Scientist: The target is a PEGA domain-containing protein from Alcaligenaceae: MAVRVAVRPWGEVLINGRSRGVSPPLREISLAPGRYQVTVRNASAGDHSMTLTVAPDRPAVISHEFK

The starting antibody Fv, numbered sequentially along each chain, is: VH: QVKLVQSGAEVKKPGASVKVSCKASGYNFANYLIAWVRQAPGQGLEWIGEILPAPGATNYAQKFQGRATMTADTSTSTVYMELSSLRSEDTAVYYCARTEDYYYPMDVWGQGTTVTVSS VL: DIQMTQSPSSLSASVGDRVTITCQASQDIDNELNWYQQKPGKAPKLLIYYADKLQSGVPSRFSGSGSGTDYTFTISSLQPEDIATYYCQQYDSSPYTFGGGTKVEIK

Predicted complex (target, then binder):
Amino acid sequence: MAVRVAVRPWGEVLINGRSRGVSPPLREISLAPGRYQVTVRNASAGDHSMTLTVAPDRPAVISHEFK
Amino acid sequence: QVKLVQSGAEVKKPGASVKVSCKASGYNFANYLIAWVRQAPGQGLEWIGEILPAPGATNYAQKFQGRATMTADTSTSTVYMELSSLRSEDTAVYYCARTEDYYYPMDVWGQGTTVTVSS
Amino acid sequence: DIQMTQSPSSLSASVGDRVTITCQASQDIDNELNWYQQKPGKAPKLLIYYADKLQSGVPSRFSGSGSGTDYTFTISSLQPEDIATYYCQQYDSSPYTFGGGTKVEIK
């Protein structure tokens, strides 16, 4: 399943504690259906965590804006 | 005023490397992508890749993977693009451009750097 | 890679004419498409982003439309200062490829 990623201004994206890269330029992560712990990390703004559910018939997005 | 100023023209021989700089001012340099685009004489635009300066995260077109290297120096607000193993078909004007963080358009462009590769 | 097929490659029109340029993507790009103007010897200039949004400071005679794979750029009334080459660019999927360009000239 393709999961869209959009972090503003930018963030390192960790899925179940493992880094998948920095968004931007990272825009998409492939994940099997299931539940995931997602952390978005910015050097200046710190961490933001969320639970993500990926299902075959439900589009999923990882999105966050640091203030 | 947002501004990108590039280094001057370069003449290189086949097999050499070139390193083009792009100095940014007037915005939060560290937080916006800088893309590189080239244009061979009489030809269209070709996207090379991009870098996010703060973390140094890069994304290259596969065609340039292994030959292009982008780096950023946040203390000088400058991005560099190095292209190695130059060939005559690398002769082009090389542009840097800032990508806006919504919709990601290249909204501010440098003036371009002419790179000529000849024997 | 997403291929962007831009047409025509060149055109010649009179001042005041309506000019239309098209881009077709090899797959759906979800309106993630920009239009640029490039005058000889100059860097490209952003005109339209996200298919139909006009960049600040750009004259209203320029517009964009389309969806899916088919996109259109229009100059409603061609002016002498519009002599340039116009490029589309998709930014749905890296590499963010450009169309081949359309050279616009005045008769």

Colleague: All the structures and binding effects we discuss are predicted rather than measured.

Scientist: The first trial puts glutamate in place of H:Ala54, in CDR-H2. What happens?

Colleague: Predicted affinity falls sharply. The alanine rests against the target's Trp10, and with glutamate the complex has no reliable pose. A long, charged side chain probably fits poorly against that aromatic ring.

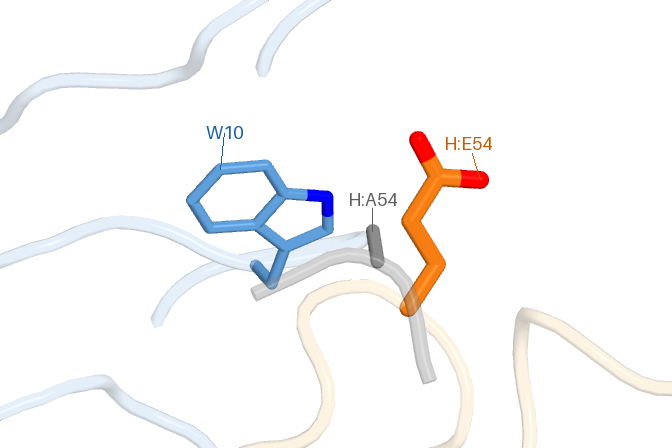
Glutamate in place of H:Ala54 near Trp10, with the old side chain gray, the new one orange and target residues blue. Here and below, any dashes link polar atoms that lie close in one sampled model; some don't hold up in repeat predictions, and the text doesn't count them.

Scientist: With H: and L: marking our heavy and light chains, and target residues unprefixed, what about serine in place of H:Asp101, in CDR-H3?

Colleague: Predicted binding is essentially unchanged. Aspartate only grazes Arg8 and Pro9, serine only grazes Arg8, and H:Ala57 picks up a contact with Pro25. The negative charge seems to contribute little here. The starting design remains the current lead.

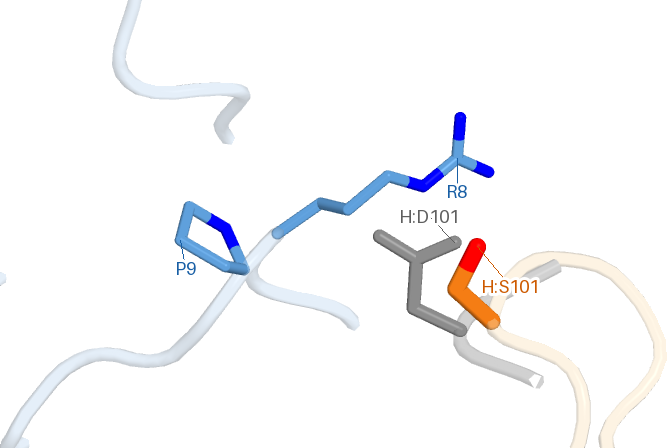
Serine in place of H:Asp101, with Arg8 and Pro9.

Scientist: Suppose we combine methionine in place of H:Pro55, phenylalanine in place of H:Ala57 and lysine in place of H:Tyr102?

Colleague: That comes out far behind in the prediction, without a dependable pose. In CDR-H2, the proline lies against Trp10 and Val22, and the alanine against Val22; in CDR-H3, the tyrosine meets Arg8. Larger residues could crowd the first patch, and lysine could repel Arg8, but the effects can't be separated.

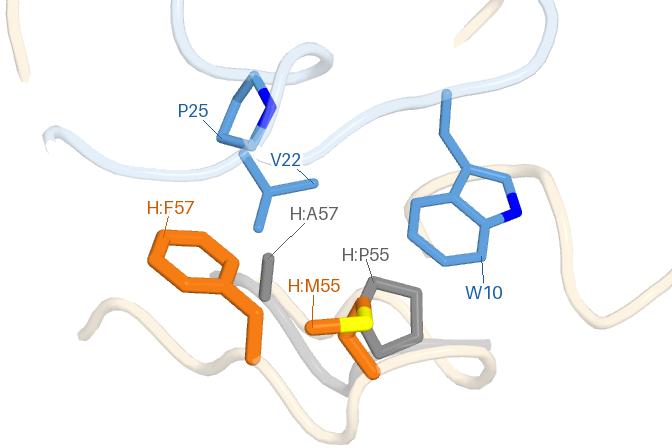
Methionine in place of H:Pro55 and phenylalanine in place of H:Ala57, with Trp10, Val22 and Pro25.

Scientist: How does arginine in place of L:Tyr96, in CDR-L3, fare?

Colleague: Predicted binding is greatly reduced. The tyrosine hydrogen-bonds to Arg27, whereas the variant has no convincing placement. Swapping that partner for another positive charge likely turns attraction into repulsion.

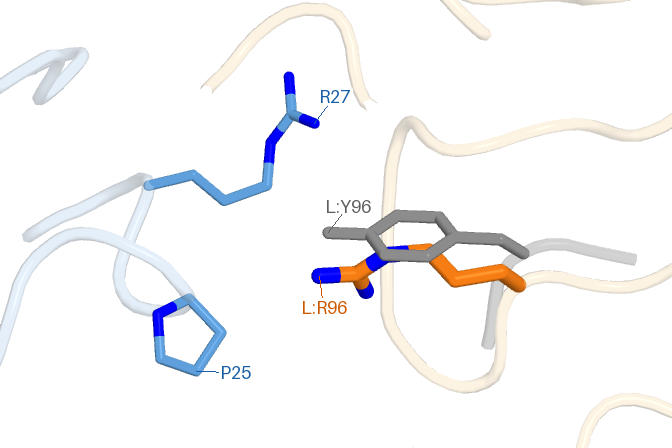
Arginine in place of L:Tyr96, with Pro25 and Arg27.

Scientist: And leucine in place of H:Ala30, in CDR-H1, with phenylalanine in place of H:Tyr104, in CDR-H3?

Colleague: Predicted affinity falls a long way, and the pose becomes uncertain. The alanine just brushes Trp10, while the tyrosine sits against Arg27. One substitution adds bulk and the other removes a hydroxyl, but those contacts don't explain so large a loss.

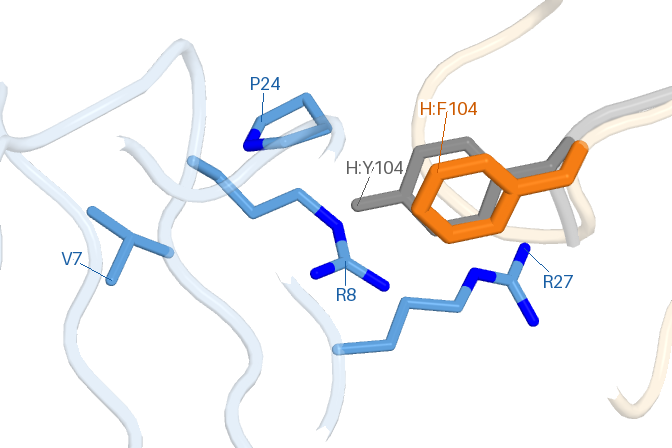
Phenylalanine in place of H:Tyr104, overlaid on the current lead's pose, with Val7, Arg8, Pro24 and Arg27.

Scientist: What about tyrosine in place of H:Asn59, in CDR-H2, plus tryptophan in place of H:Tyr104?

Colleague: The pair comes out well behind in the prediction. The original residues contact Pro25 and Arg27 respectively, and no trustworthy pose emerges for their replacements. Both are larger, so crowding along that target loop is plausible, from either or both.

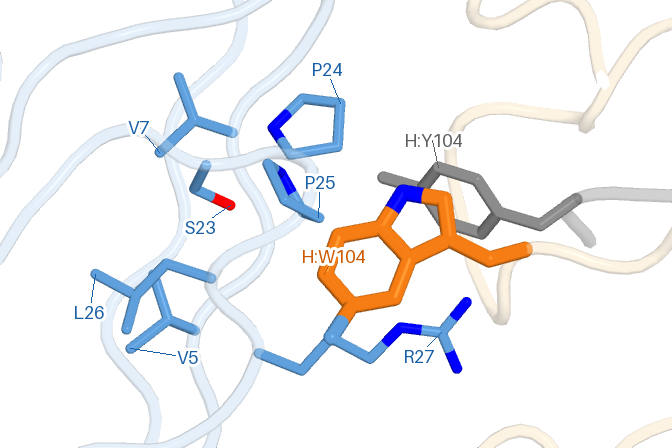
Tryptophan in place of H:Tyr104, with target residues including Pro24, Pro25 and Arg27.

Scientist: Take leucine in place of H:Asn31 and alanine in place of H:Leu33, both in CDR-H1, together with arginine in place of L:Tyr96.

Colleague: Predicted binding is heavily reduced, with no settled pose. The asparagine touches Pro9 and hydrogen-bonds to Trp10, and H:Leu33 covers Pro24 and Pro25. Losing that bond or that nonpolar cover might hurt, but the arginine is very damaging even alone, so we learn little about the other two.

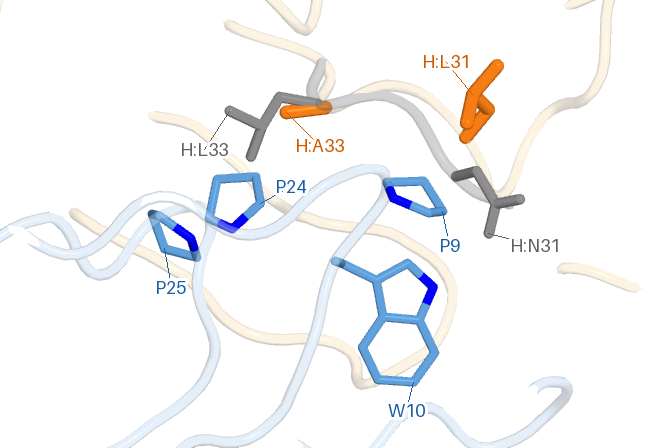
Leucine in place of H:Asn31 and alanine in place of H:Leu33, overlaid on the current lead's pose, with Pro9, Trp10, Pro24 and Pro25.

Scientist: What comes of threonine in place of H:Glu50, in CDR-H2, and lysine in place of L:Glu32, in CDR-L1?

Colleague: Predicted affinity falls steeply, and the variant can't be placed with confidence. H:Glu50 rests on Pro25, while L:Glu32 forms salt bridges with Arg4 and Arg27. Reversing the charge beside two arginines is the natural suspect, though it isn't tested alone.

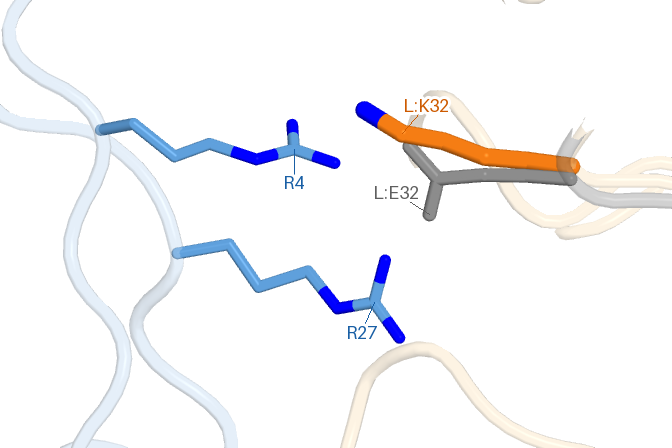
Lysine in place of L:Glu32, overlaid on the current lead's pose, with Arg4 and Arg27.

Scientist: And serine in place of L:Glu32, paired with leucine in place of H:Ala54?

Colleague: The prediction puts that far behind, again with an unreliable pose. Serine cannot form the salt bridges to Arg4 and Arg27, and leucine may be too big beside Trp10. Either could account for it.

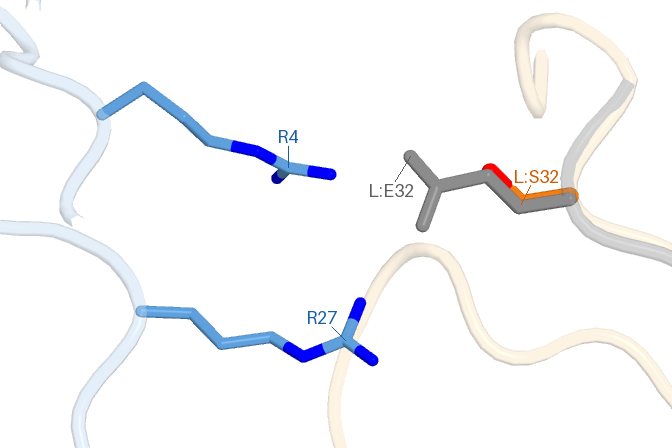
Serine in place of L:Glu32, overlaid on the current lead's pose, with Arg4 and Arg27.

Scientist: What does asparagine in place of H:Pro55 do?

Colleague: Predicted binding is much reduced. Proline nestles against Trp10 and Val22, but asparagine yields no credible pose. Its polar amide is presumably a poor match for those hydrophobic neighbors.

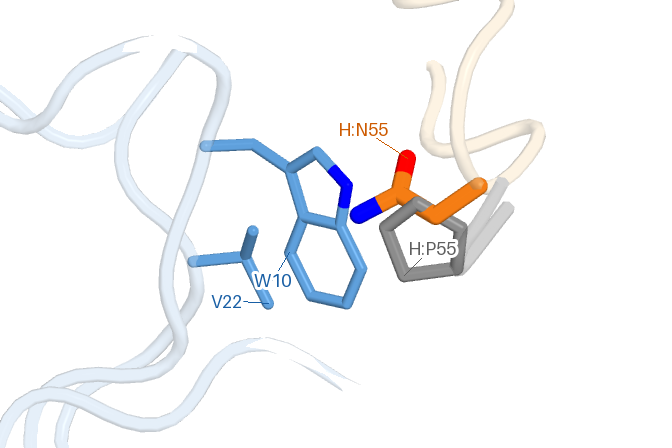
Asparagine in place of H:Pro55, with Trp10 and Val22.

Scientist: And alanine in place of H:Pro55?

Colleague: Predicted affinity rises, and this becomes the current lead. Alanine keeps both contacts, with Trp10 and Val22, and nearby H:Ala57 now reaches Pro25. The site seems to suit something small and nonpolar, and removing the proline ring may let the loop settle.

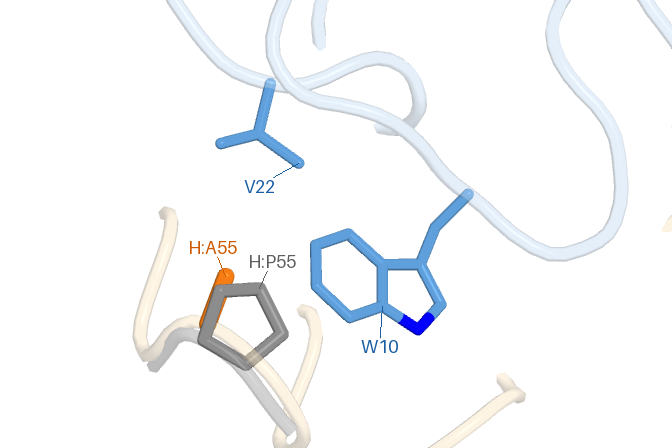
Alanine in place of H:Pro55, with Trp10 and Val22.

Scientist: On that design, how does leucine in place of H:Ala30 do by itself?

Colleague: It comes out behind in the prediction, so alanine stays. The alanine has no consistent target contact, and leucine only skims Trp10. It seems to gain little from its extra bulk, although that doesn't explain the decline.

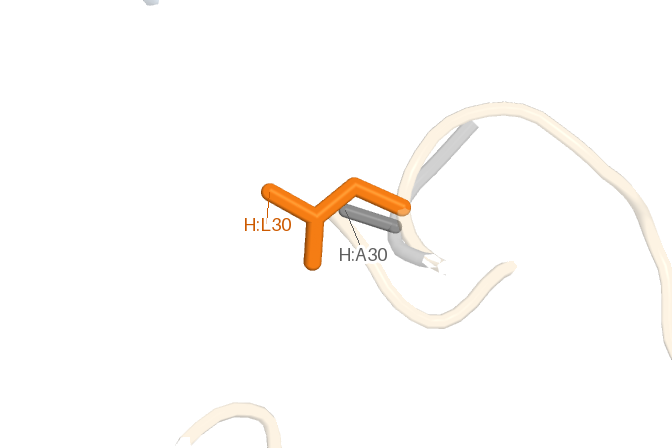
Leucine in place of H:Ala30, with no target residue close enough to be drawn.

Scientist: What about serine in place of H:Asp101 together with tryptophan in place of H:Tyr102?

Colleague: Predicted binding is improved, and both enter the current lead. Where tyrosine met only Arg8, tryptophan spreads across Val7, Arg8, His64 and Glu65. Aspartate merely brushed Arg8 and Pro9, whereas serine hydrogen-bonds to the backbone of Val7 and Pro9 and touches Pro24. H:Glu100 also gains a salt bridge to Arg8, while H:Leu33 loses Pro25 and H:Ala57 loses Val22.

The broad ring plausibly suits this surface of target strands. Serine alone makes no difference in the starting design, but tryptophan is never tested without it, so the two may cooperate.

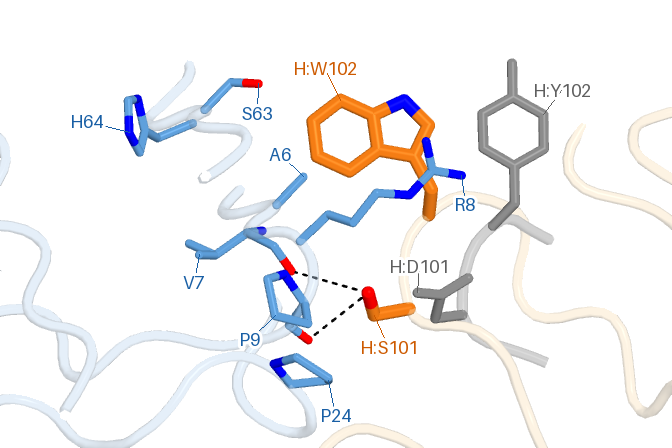
Tryptophan in place of H:Tyr102 and serine in place of H:Asp101, with target residues including Val7, Arg8, Pro9, Pro24 and His64.

Scientist: And leucine in place of H:Ala30 in this background?

Colleague: Here predicted affinity rises, and the current lead takes the leucine. Alanine has no lasting contact, but leucine's backbone hydrogen-bonds to Trp10. Meanwhile H:Asn31 loses its hydrogen bond to Trp10, and H:Ser101 its bond to Val7. Because the new bond uses the backbone, the side chain probably acts indirectly. The CDR-H3 substitutions may have shifted the fit enough to reverse its earlier effect.

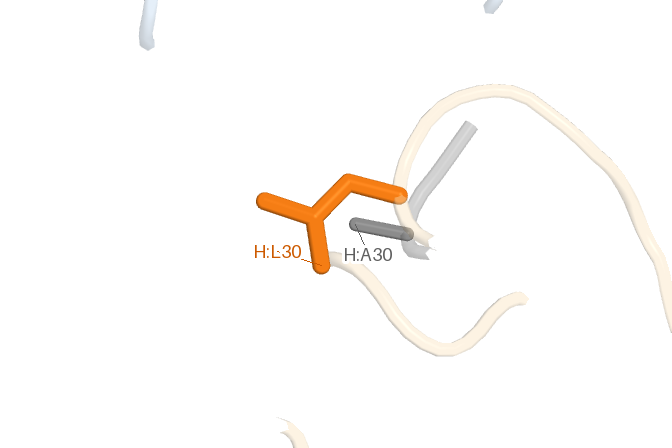
Leucine in place of H:Ala30, shown without target residues because none is near enough.

Scientist: In CDR-H3, what about phenylalanine in place of both H:Tyr103 and H:Tyr104, with serine in place of H:Pro105?

Colleague: That comes out ahead in the prediction, and all three are kept. H:Phe104 retains the tyrosine's contact with Arg27 and adds Pro24. H:Phe103 still only grazes Arg8, and neither proline nor serine at H:105 steadily touches the target. Elsewhere, H:Ser101 gains packing against Pro9, and L:Tyr96 recovers a hydrogen bond to Arg27.

A less polar ring may suit Pro24, and serine may relax the loop, but no substitution is isolated. H:Leu30 and H:Phe104 now coexist, despite their poor predicted showing together in the starting design.

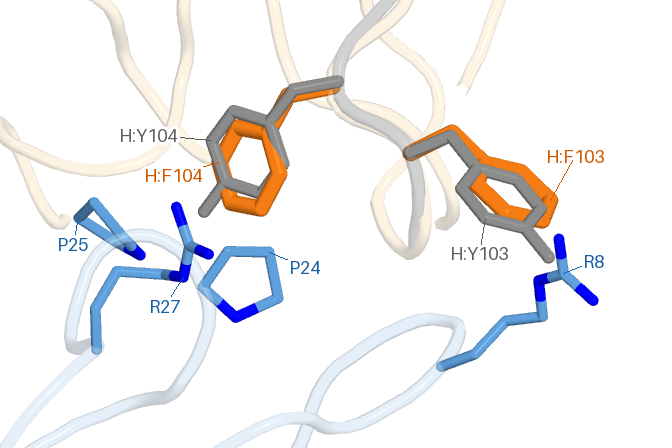
Phenylalanine in place of H:Tyr103 and H:Tyr104, with Arg8, Pro24, Pro25 and Arg27.

Scientist: Which design is best overall?

Colleague: This last one, carrying H:Leu30, H:Ala55, H:Ser101, H:Trp102, H:Phe103, H:Phe104 and H:Ser105. Its predicted binding is greatly improved over the start, and its interface is modelled with confidence.

Its sequence is: VH: QVKLVQSGAEVKKPGASVKVSCKASGYNFLNYLIAWVRQAPGQGLEWIGEILPAAGATNYAQKFQGRATMTADTSTSTVYMELSSLRSEDTAVYYCARTESWFFSMDVWGQGTTVTVSS VL: DIQMTQSPSSLSASVGDRVTITCQASQDIDNELNWYQQKPGKAPKLLIYYADKLQSGVPSRFSGSGSGTDYTFTISSLQPEDIATYYCQQYDSSPYTFGGGTKVEIK

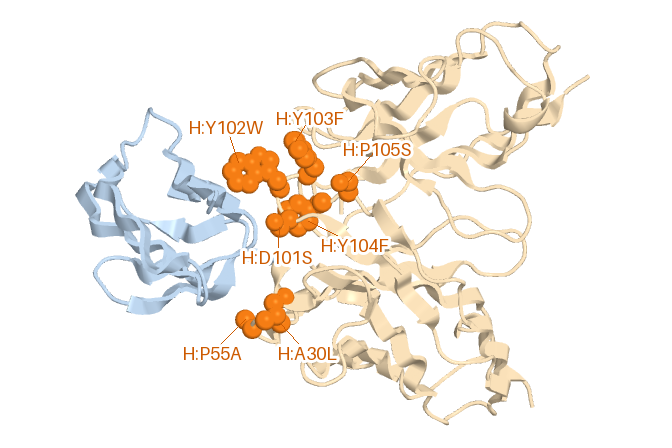
The final complex, with the target pale blue, the binder pale orange and side chains that differ from the start as orange spheres.

Scientist: So what does this target want from a binder?

Colleague: Around Arg4 and Arg27, the predictions favor acidic and hydrogen-bonding partners: L:Glu32 bridging both, L:Asp92 pairing with Arg4, and L:Tyr96 and the L:Tyr91 backbone bonding to Arg27. Near Trp10 and Val22, they favor small nonpolar residues at H:54 and H:55, beside H:Leu52. Pro24 and Pro25 take close packing from H:Leu33, H:Phe104, H:Glu50, H:Ala57 and H:Asn59. Around Arg8, the favored combination is acidic H:Glu100, a small H:Ser101 bonding to the Pro9 backbone, and a broad aromatic at H:102.

They disfavor positive charge facing the arginines and, at H:54 and H:55, polar or charged side chains and possibly bulky ones. Leucine at H:30 is favored only once the CDR-H3 substitutions are present, so it needs to be judged with the rest of the design.